Side-chain swaps in an antibody against a HIT domain-containing protein

The target, a HIT domain-containing protein from Alteromonadaceae: MFSLHPQLAKDSTFVCDLELCQLRLINDASYPWCILVPKKEGTVEVTDLTAKEYHQLQLESLQLTRVMQTLFTPKKMNIASLGNMVPQLHVHHIARYESDPAWPRPVWGQASMTVYEEHALKECVSALKSACYSRSFNTSFTRW

The starting antibody variable domains: VH: EVQLVESGGGLVQPGGSLRLSCAASGFTFNILSLHWVRQAPGKGLEWVGLINHKYPYTIYDPKFQDRATISADNSKNTAYLQMNSLRAEDTAVYYCARLTITPSIYWGQGTLVTVSS VL: DIQMTQSPSSLSASVGDRVTITCRASRDLFNILNWYQQKPGKAPKVLIYYIDNLAEGVPSRFSGSGSGTDYTLTISSLQPEDFATYYCLQYYSSPYTFGQGTKVEIK

Modelled complex:
């Protein structure tokens, strides 16, 4: 039984389900910021995934990165896992700009968040969801 | 309810400048990019560049880099394309668009720019 | 810059014909390609995004396919209202580039 950690549920908005991961948008409008959360109970480290599951995670991460690049046109993508506060495995994907509040530093340790305006949140989720449900978003190389 | 309406086209002399406007009806959020695309009479579509209003960030086709500026005024819900050093080959219909990913794909009706003496 | 080569540049076909238009990229697009239809005197409109997803309101006779560098738009049974020019767009890498267009004429 997969259960999303309460802090991740509080800090993000559901976007869509992928084959392995749940895609969520972090509730900080300062950056286009997504997380992938593998839908496997008890997963706290990448080593809790089988080799096949790890490959699937990487495929979903690759496709999400491409989607975010086309939607948000960032200077750089940051991709990271940090589990010290929330141990459930989740992989951050953050679009970065030279003008963003933390540039050139990682976004962690910033003092404040910006709340999404409701319409902006819905538009962002809708755009991400639309890309995720594309037939060409199938990223499993084991099924060609 | 979302519409994009271009304006500011017209006749201009070679070497002149022109500023085109793209007014959004309804609320345009800056998190997704707005694009300028042009089409010379009888020719195909050509991408000019984009703006992301939020961060703000612009990207241009290198052919226009030194003489085009894309900007926005969020208080007027309007984006702009400034073109300088115009030539006859810049004669085209200019469109603004939310170009690439649904649900946000909209095109304006276009505004004609004619460059001739 | 990614070059987009669209073929044919024009075609004539009868109502009911199957029509195929291809777009070839100078490098892998990773399926980041859309198709647009433009009727004379009108702004373009999206038909297909991410190579094979029909935009809202687009008839099911339109379909897209492809991968890598080769992409195809198919009209399974051409209708009189499909008289238009069709463009592909790659938006994988800036500058974004359109194919040169394919004009479809009804016999």
């Amino acid at each position: 039984m997969f259960s999303l950690h309460p802090q991740l549920a509080k800090d993000s908005t559901f976007v869509c389900d992928l084959e392995l991961c749940q895609l969520r948008l972090i509730n900080d409008a300062s950056y286009p910021w997504c997380i992938l959360v593998p839908k496997k109970e008890g997963t706290v480290e990448v080593t809790d995934l089988t080799a096949k599951e790890y490959h699937q995670l990487q495929l979903e991460s690759l496709q999400l990165t491409r989607v975010m690049q086309t939607l948000f046109t960032p200077k750089k993508m940051n991709i990271a896992s940090l589990g010290n506060m929330v141990p459930q495995l989740h992989v951050h994907h953050i679009a970065r700009y030279e003008s963003d509040p933390a540039w050139p530093r990682p976004v962690w340790g910033q003092a404040s968040m910006t709340v999404y305006e409701e319409h902006a949140l819905k538009e962002c989720v809708s755009a991400l969801k639309s890309a995720c449900y594309s037939r060409s978003f199938n990223t499993s190389f084991t099924r060609w | 309810e979302v519409q994009l309406v271009e304006s500011g086209g017209g006749l201009v002399q070679p070497g002149g400048s022109l500023r085109l406007s793209c007014a959004a009806s309804g609320f345009t959020f800056n998190i997704l990019s707005l694009h300028w695309v042009r089409q010379a009479p009888g020719k195909g579509l050509e991408w000019v560049g984009l703006i992301n209003h939020k961060y703000p960030y612009t990207i241009y086709d290198p052919k226009f880099q030194d003489r085009a500026t894309i900007s926005a005024d969020n208080s007027k819900n309007t984006a702009y394309l400034q073109m300088n050093s115009l030539r006859a080959e810049d004669t085209a219909v200019y469109y603004c668009a939310r170009l690439t990913i649904t649900p946000s794909i909209y095109w304006g009706q276009g505004t004609l720019v004619t460059v001739s003496s | 810059d990614i070059q987009m080569t669209q073929s044919p540049s024009s075609l004539s076909a009868s109502v009911g014909d199957r029509v195929t238009i291809t777009c070839r990229a100078s490098r892998d697009l990773f399926n980041i390609l859309n198709w647009y239809q433009q009727k004379p005197g009108k702004a373009p409109k999206v038909l297909i995004y991410y190579i094979d997803n029909l935009a809202e309101g687009v008839p099911s006779r339109f379909s897209g396919s492809g991968s890598g560098t080769d992409y195809t738009l198919t009209i399974s049974s051409l209708q009189p209202e499909d008289f238009a020019t069709y463009y592909c767009l790659q938006y994988y890498s800036s500058p974004y580039t359109f194919g040169q267009g394919t004009k479809v004429e009804i016999k």

The site centers on two helical stretches of the target, Q63 to F72 and A120 to A131, flanked by loop residues such as P32, T73, Y97 and S99 and by the segment around S136. Antibody residues are marked heavy or light, and unmarked residues are the target's. Numbering runs sequentially along each chain. All structures and binding effects here are computed, and none is measured. Each design is built on the reference, the best design so far, and compared with it.

What follows from heavy I31F with light D52T? Heavy I31, in CDR-H1, lies against F72, Y116 and C124, while light D52, in CDR-L2, grazes R135 and S136. Predicted stability is about unchanged, so the starting antibody remains the reference. The phenylalanine also reaches P32 and the threonine hydrogen-bonds to S136, without evident benefit.

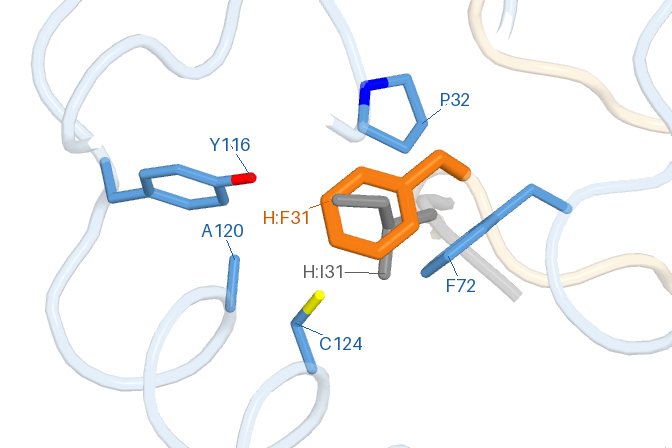
Heavy I31F near P32, F72, Y116 and C124, with the old side chain gray, the new one orange and target residues blue. Dashes in these pictures mark polar contacts in a single prediction; a bond that most other predictions lack is treated as absent in the text.

How does heavy P103Y fare with light F30G? The CDR-H3 proline rests on S126, A127 and S130, and the CDR-L1 phenylalanine on R66. The pair is predicted to destabilize the complex greatly. No reliable binding arrangement emerges, so crowding by tyrosine and lost packing at glycine are only possible causes.

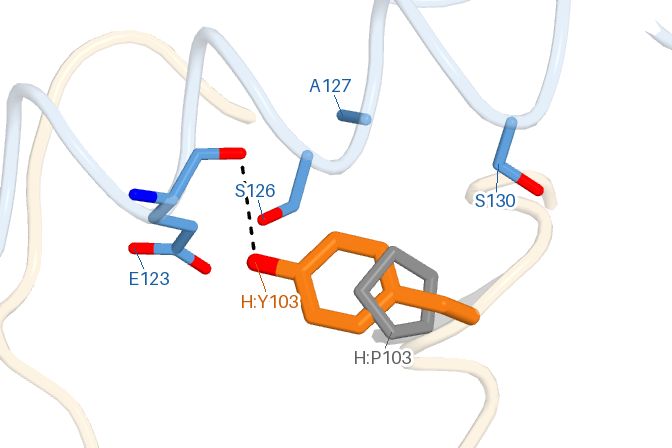
Heavy P103Y beside E123, S126, A127 and S130.

What about heavy N52W with light Y50P? Heavy N52, in CDR-H2, hydrogen-bonds to the F72 backbone, and the backbone of light Y50 bonds to S136. A large destabilization is predicted. The antibody cannot be placed with confidence; tryptophan may be too bulky, or proline may distort CDR-L2.

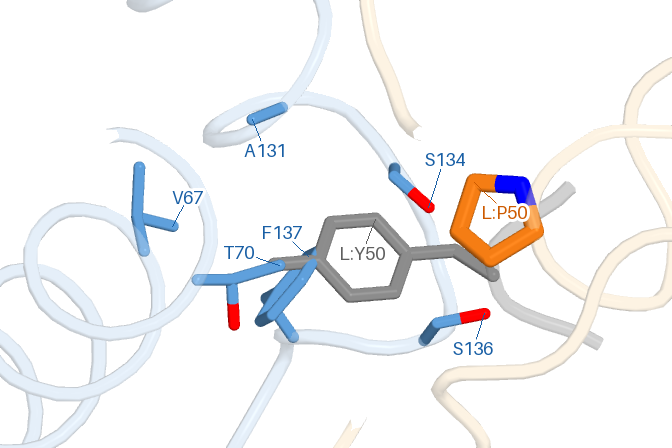
Light Y50P near A131, S134, S136 and F137.

Do light F30Y and light D52S matter? The old residues respectively lean on R66 and brush R135 and S136. The complex is predicted to be about as stable as before. Both replacements keep those contacts, which probably explains the tie.

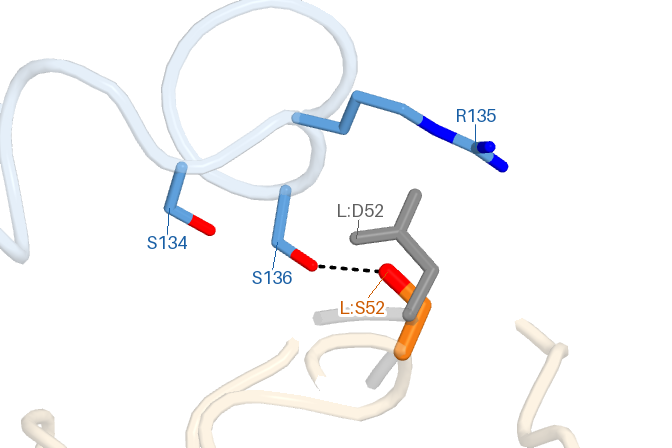
Light D52S beside S134, R135 and S136.

What does heavy L32M do? This CDR-H1 leucine touches L71, F72 and E123. Predicted stability holds level. Methionine keeps L71 and E123 but leaves F72, suggesting that this particular contact is dispensable.

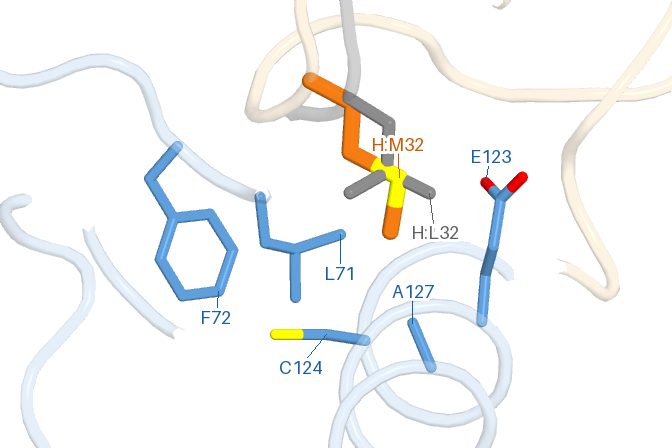
Heavy L32M near L71, F72 and E123.

How do heavy P56V and heavy I101Y compare with the reference? The CDR-H2 proline skims S99, and the CDR-H3 isoleucine sits against L71. The predicted effect is neutral. Valine makes no lasting contact, while tyrosine still meets L71, its ring apparently supplying comparable nonpolar surface.

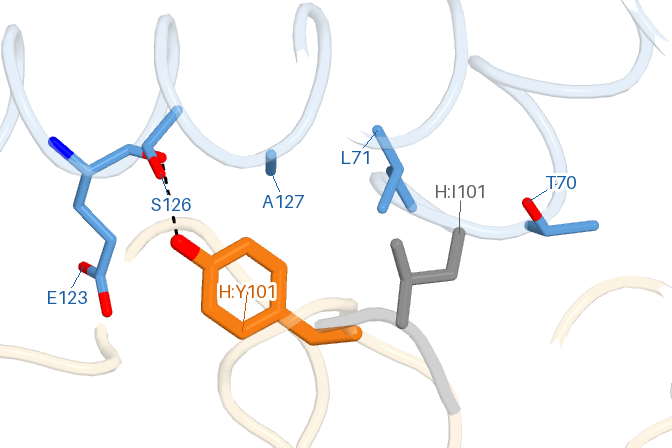
Heavy I101Y near T70, L71 and A127.

What happens when heavy F27S accompanies heavy P103Y? Heavy F27, in CDR-H1, only just reaches H119, and the proline covers S126, A127 and S130. This design is predicted to destabilize the complex. Serine hydrogen-bonds to E123, and tyrosine bonds to the E123 backbone but leaves S130. The added bonds may not repay the loss of proline's rigidity or of the ring's support for CDR-H1.

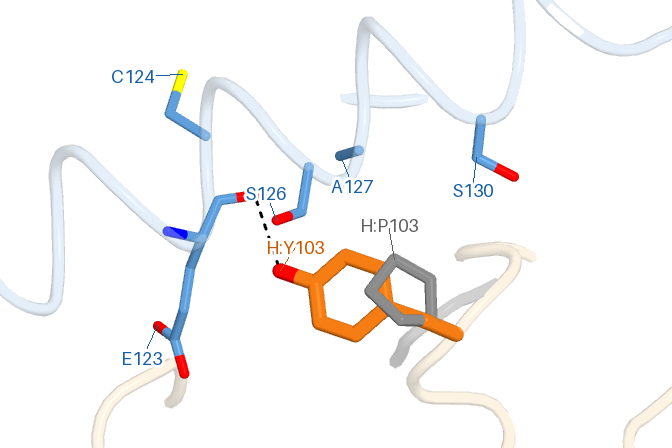
Heavy P103Y with E123, C124, S126, A127 and S130.

What comes of heavy S33P? This CDR-H1 serine lightly touches L71 and T73. The swap is predicted to stabilize the complex, and the design becomes the reference. Proline's own contacts are just as slight, but hydrogen bonds shift elsewhere: heavy P56 gains one to S99, heavy T102 to S130 and light N31 to S136, while heavy N52 and light Y50 lose theirs. Proline may stiffen the loop and reseat the antibody.

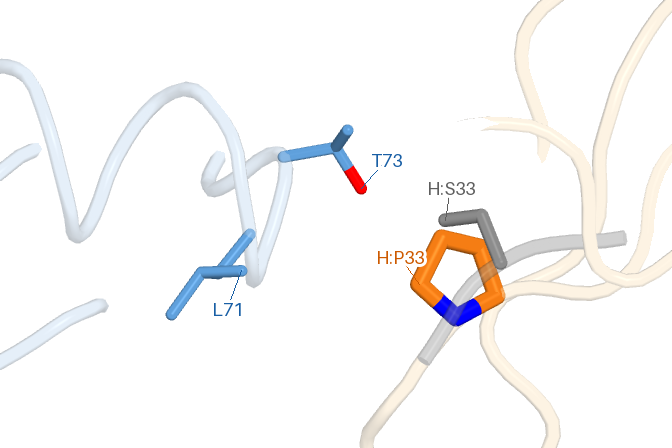
Heavy S33P beside L71 and T73.

How does the complex respond to light F30S with light D52Y? The phenylalanine lies along R66, and the aspartate now hydrogen-bonds to S136. Destabilization is predicted. Serine scarcely reaches R66, tyrosine trades the hydrogen bond for packing against R135 and S136, and the bonds just gained by heavy P56, heavy T102 and light N31 disappear. Either swap could be responsible.

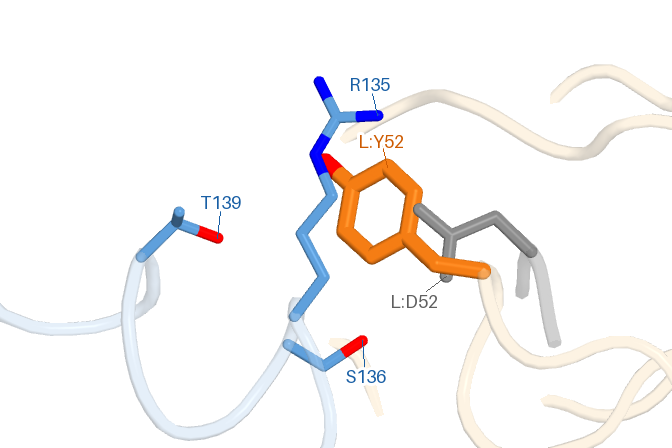
Light D52Y near R135, S136 and T139.

What if heavy R98T and heavy S104R move an arginine within CDR-H3? Heavy R98 forms a salt bridge with E123, which heavy S104 merely grazes. The move is predicted to destabilize the complex. The new arginine takes over the bridge, but threonine has no stable contact and heavy N30 loses its hold on A120 and E123. The placement of the charge seems to matter.

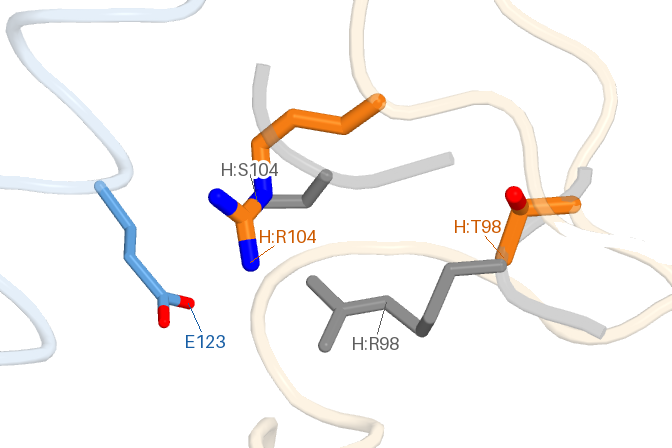
Heavy S104R and heavy R98T with E123.

What is the effect of light Y96W? This CDR-L3 tyrosine has marginal contact with T73. The swap is predicted to destabilize the complex. Tryptophan only brushes T70 and T73, while heavy T102 and light N31 lose their bonds to S130 and S136. The larger ring may disturb how the neighboring loops sit.

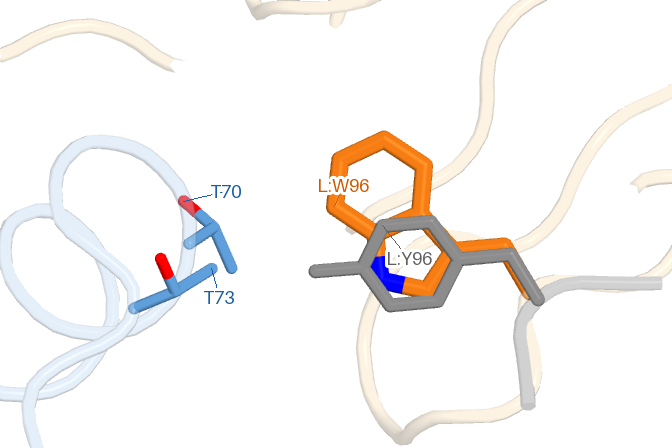
Light Y96W near T70 and T73.

Does light F30M make a difference? The ring it replaces rests against R66. Predicted stability stays about the same. Methionine turns to S140 and F141, where new packing plausibly offsets what is lost.

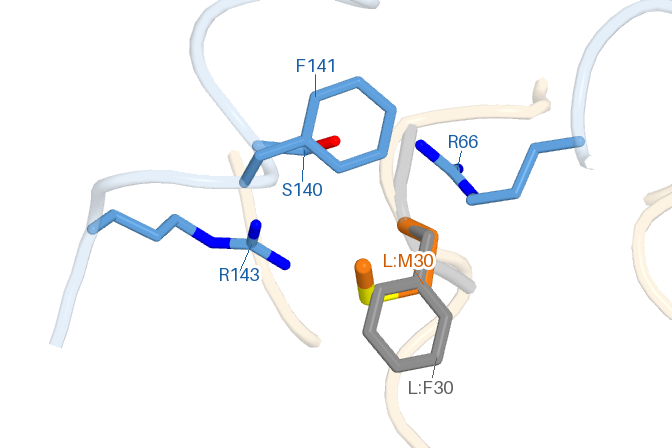
Light F30M among R66, S140, F141 and R143.

Where do heavy I31M and heavy S104A lead? The isoleucine contacts P32, F72, Y116 and C124, and the serine skims E123. Little change in stability is predicted. Methionine exchanges C124 for A29, and alanine stays peripheral. This largely nonpolar patch appears to accept several hydrophobic shapes.

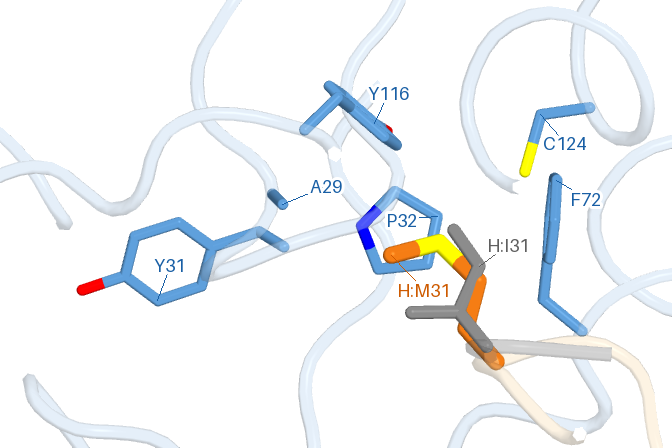
Heavy I31M near A29, P32, F72, Y116 and C124.

What results from heavy P103I with light F30L? In this reference the proline meets S126 and the phenylalanine meets R66. Together the swaps are predicted to destabilize the complex. Leucine keeps R66, but isoleucine hardly touches S126 and S130, and light N31 loses S136 and S140. Removing the proline is a plausible cause, though no design isolates it.

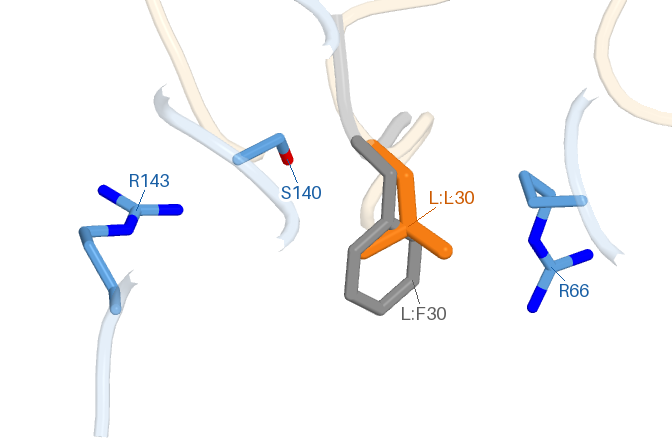
Light F30L near R66, S140 and R143.

How do heavy P56R and heavy Y57K fare in CDR-H2? The proline's backbone hydrogen-bonds to S99, and the tyrosine lies against K75 and Y97. The pair is predicted to stabilize the complex, and both swaps join the reference. Arginine rests on S99, while lysine keeps Y97 and bonds to the T73 backbone. Heavy N52 also regains its bond to F72. Long, flexible polar side chains may suit these target loops, but neither swap can be credited alone.

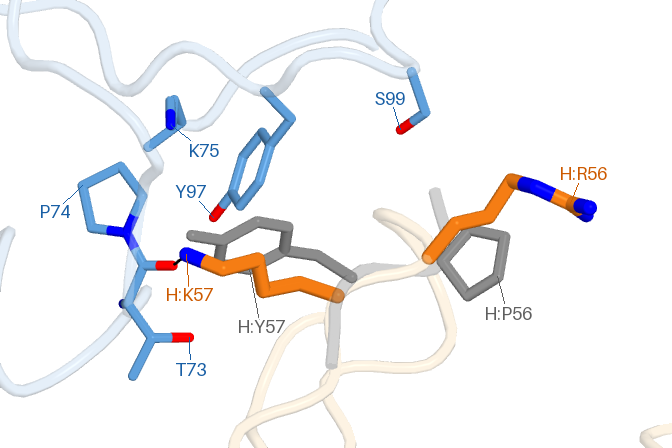
Heavy Y57K and heavy P56R near T73, K75, Y97 and S99.

What does heavy I31F do alongside light Y91L? The isoleucine now touches F72 and C124, and the CDR-L3 tyrosine leans on T70. Stabilization of the complex is predicted, making this the reference. Phenylalanine spans F72, E123, C124 and A127, the leucine backbone hydrogen-bonds to T70, and heavy I101 gains T70 and A131. Since heavy I31F is also part of an earlier neutral pair, the gain may come from the smaller leucine allowing a closer approach, or from the changed surroundings.

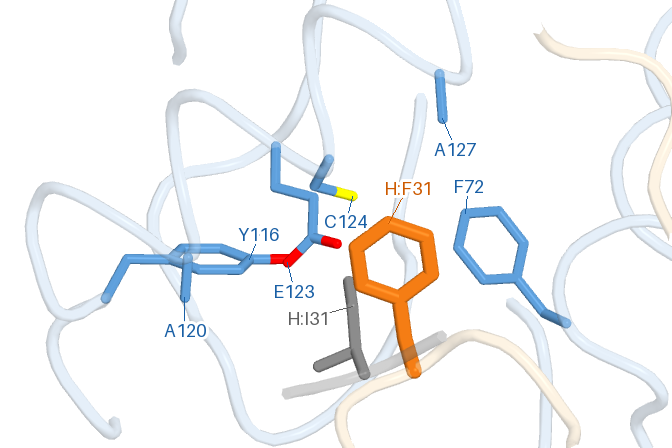
Heavy I31F near F72, E123, C124 and A127.

What about heavy T28S with light F30Y? The CDR-H1 threonine has no persistent contact, while the phenylalanine touches R66 and bonds through its backbone to Q63. Predicted stability is essentially unchanged, and the reference stays. Serine grazes H119, and tyrosine preserves the old contacts, so its hydroxyl seems to add little.

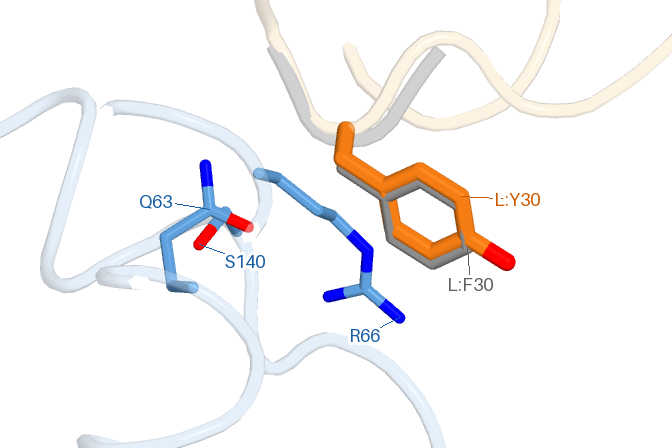
Light F30Y beside Q63, R66 and S140.

The best design overall carries heavy I31F, heavy S33P, heavy P56R, heavy Y57K and light Y91L. Its interface is modelled with confidence, and together these swaps are predicted to stabilize the complex greatly relative to the start.

Its sequence: VH: EVQLVESGGGLVQPGGSLRLSCAASGFTFNFLPLHWVRQAPGKGLEWVGLINHKYRKTIYDPKFQDRATISADNSKNTAYLQMNSLRAEDTAVYYCARLTITPSIYWGQGTLVTVSS VL: DIQMTQSPSSLSASVGDRVTITCRASRDLFNILNWYQQKPGKAPKVLIYYIDNLAEGVPSRFSGSGSGTDYTLTISSLQPEDFATYYCLQLYSSPYTFGQGTKVEIK

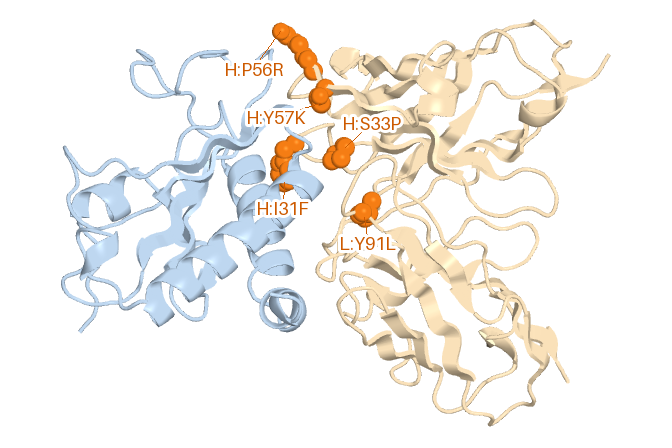
The whole final complex, with the target pale blue, the antibody pale orange and side chains that differ from the start as orange spheres.

For this target, the predictions favor hydrophobic side chains against the helices, with heavy F31 over F72 and C124 and heavy I101 against V67, T70 and A131. Polar contacts surround them: heavy R98 and heavy N30 engage E123, heavy N52 bonds to F72 and T73, and light N31, light Y50 and light D52 hold the segment around S136. The predictions also favor proline at heavy 33, arginine and lysine together at heavy 56 and 57, and leucine at light 91 in company with heavy F31. Light 30 accepts phenylalanine, tyrosine or methionine.

They disfavor moving the arginine from heavy 98 to heavy 104 and placing tryptophan at light 96. On the weaker evidence of paired swaps, they also argue against replacing heavy P103, shrinking light 30 to glycine or serine, putting proline at light 50, or adding a large aromatic at heavy 52 or light 52. Extra contacts alone do not assure a predicted gain, which seems to depend on how the loops sit together.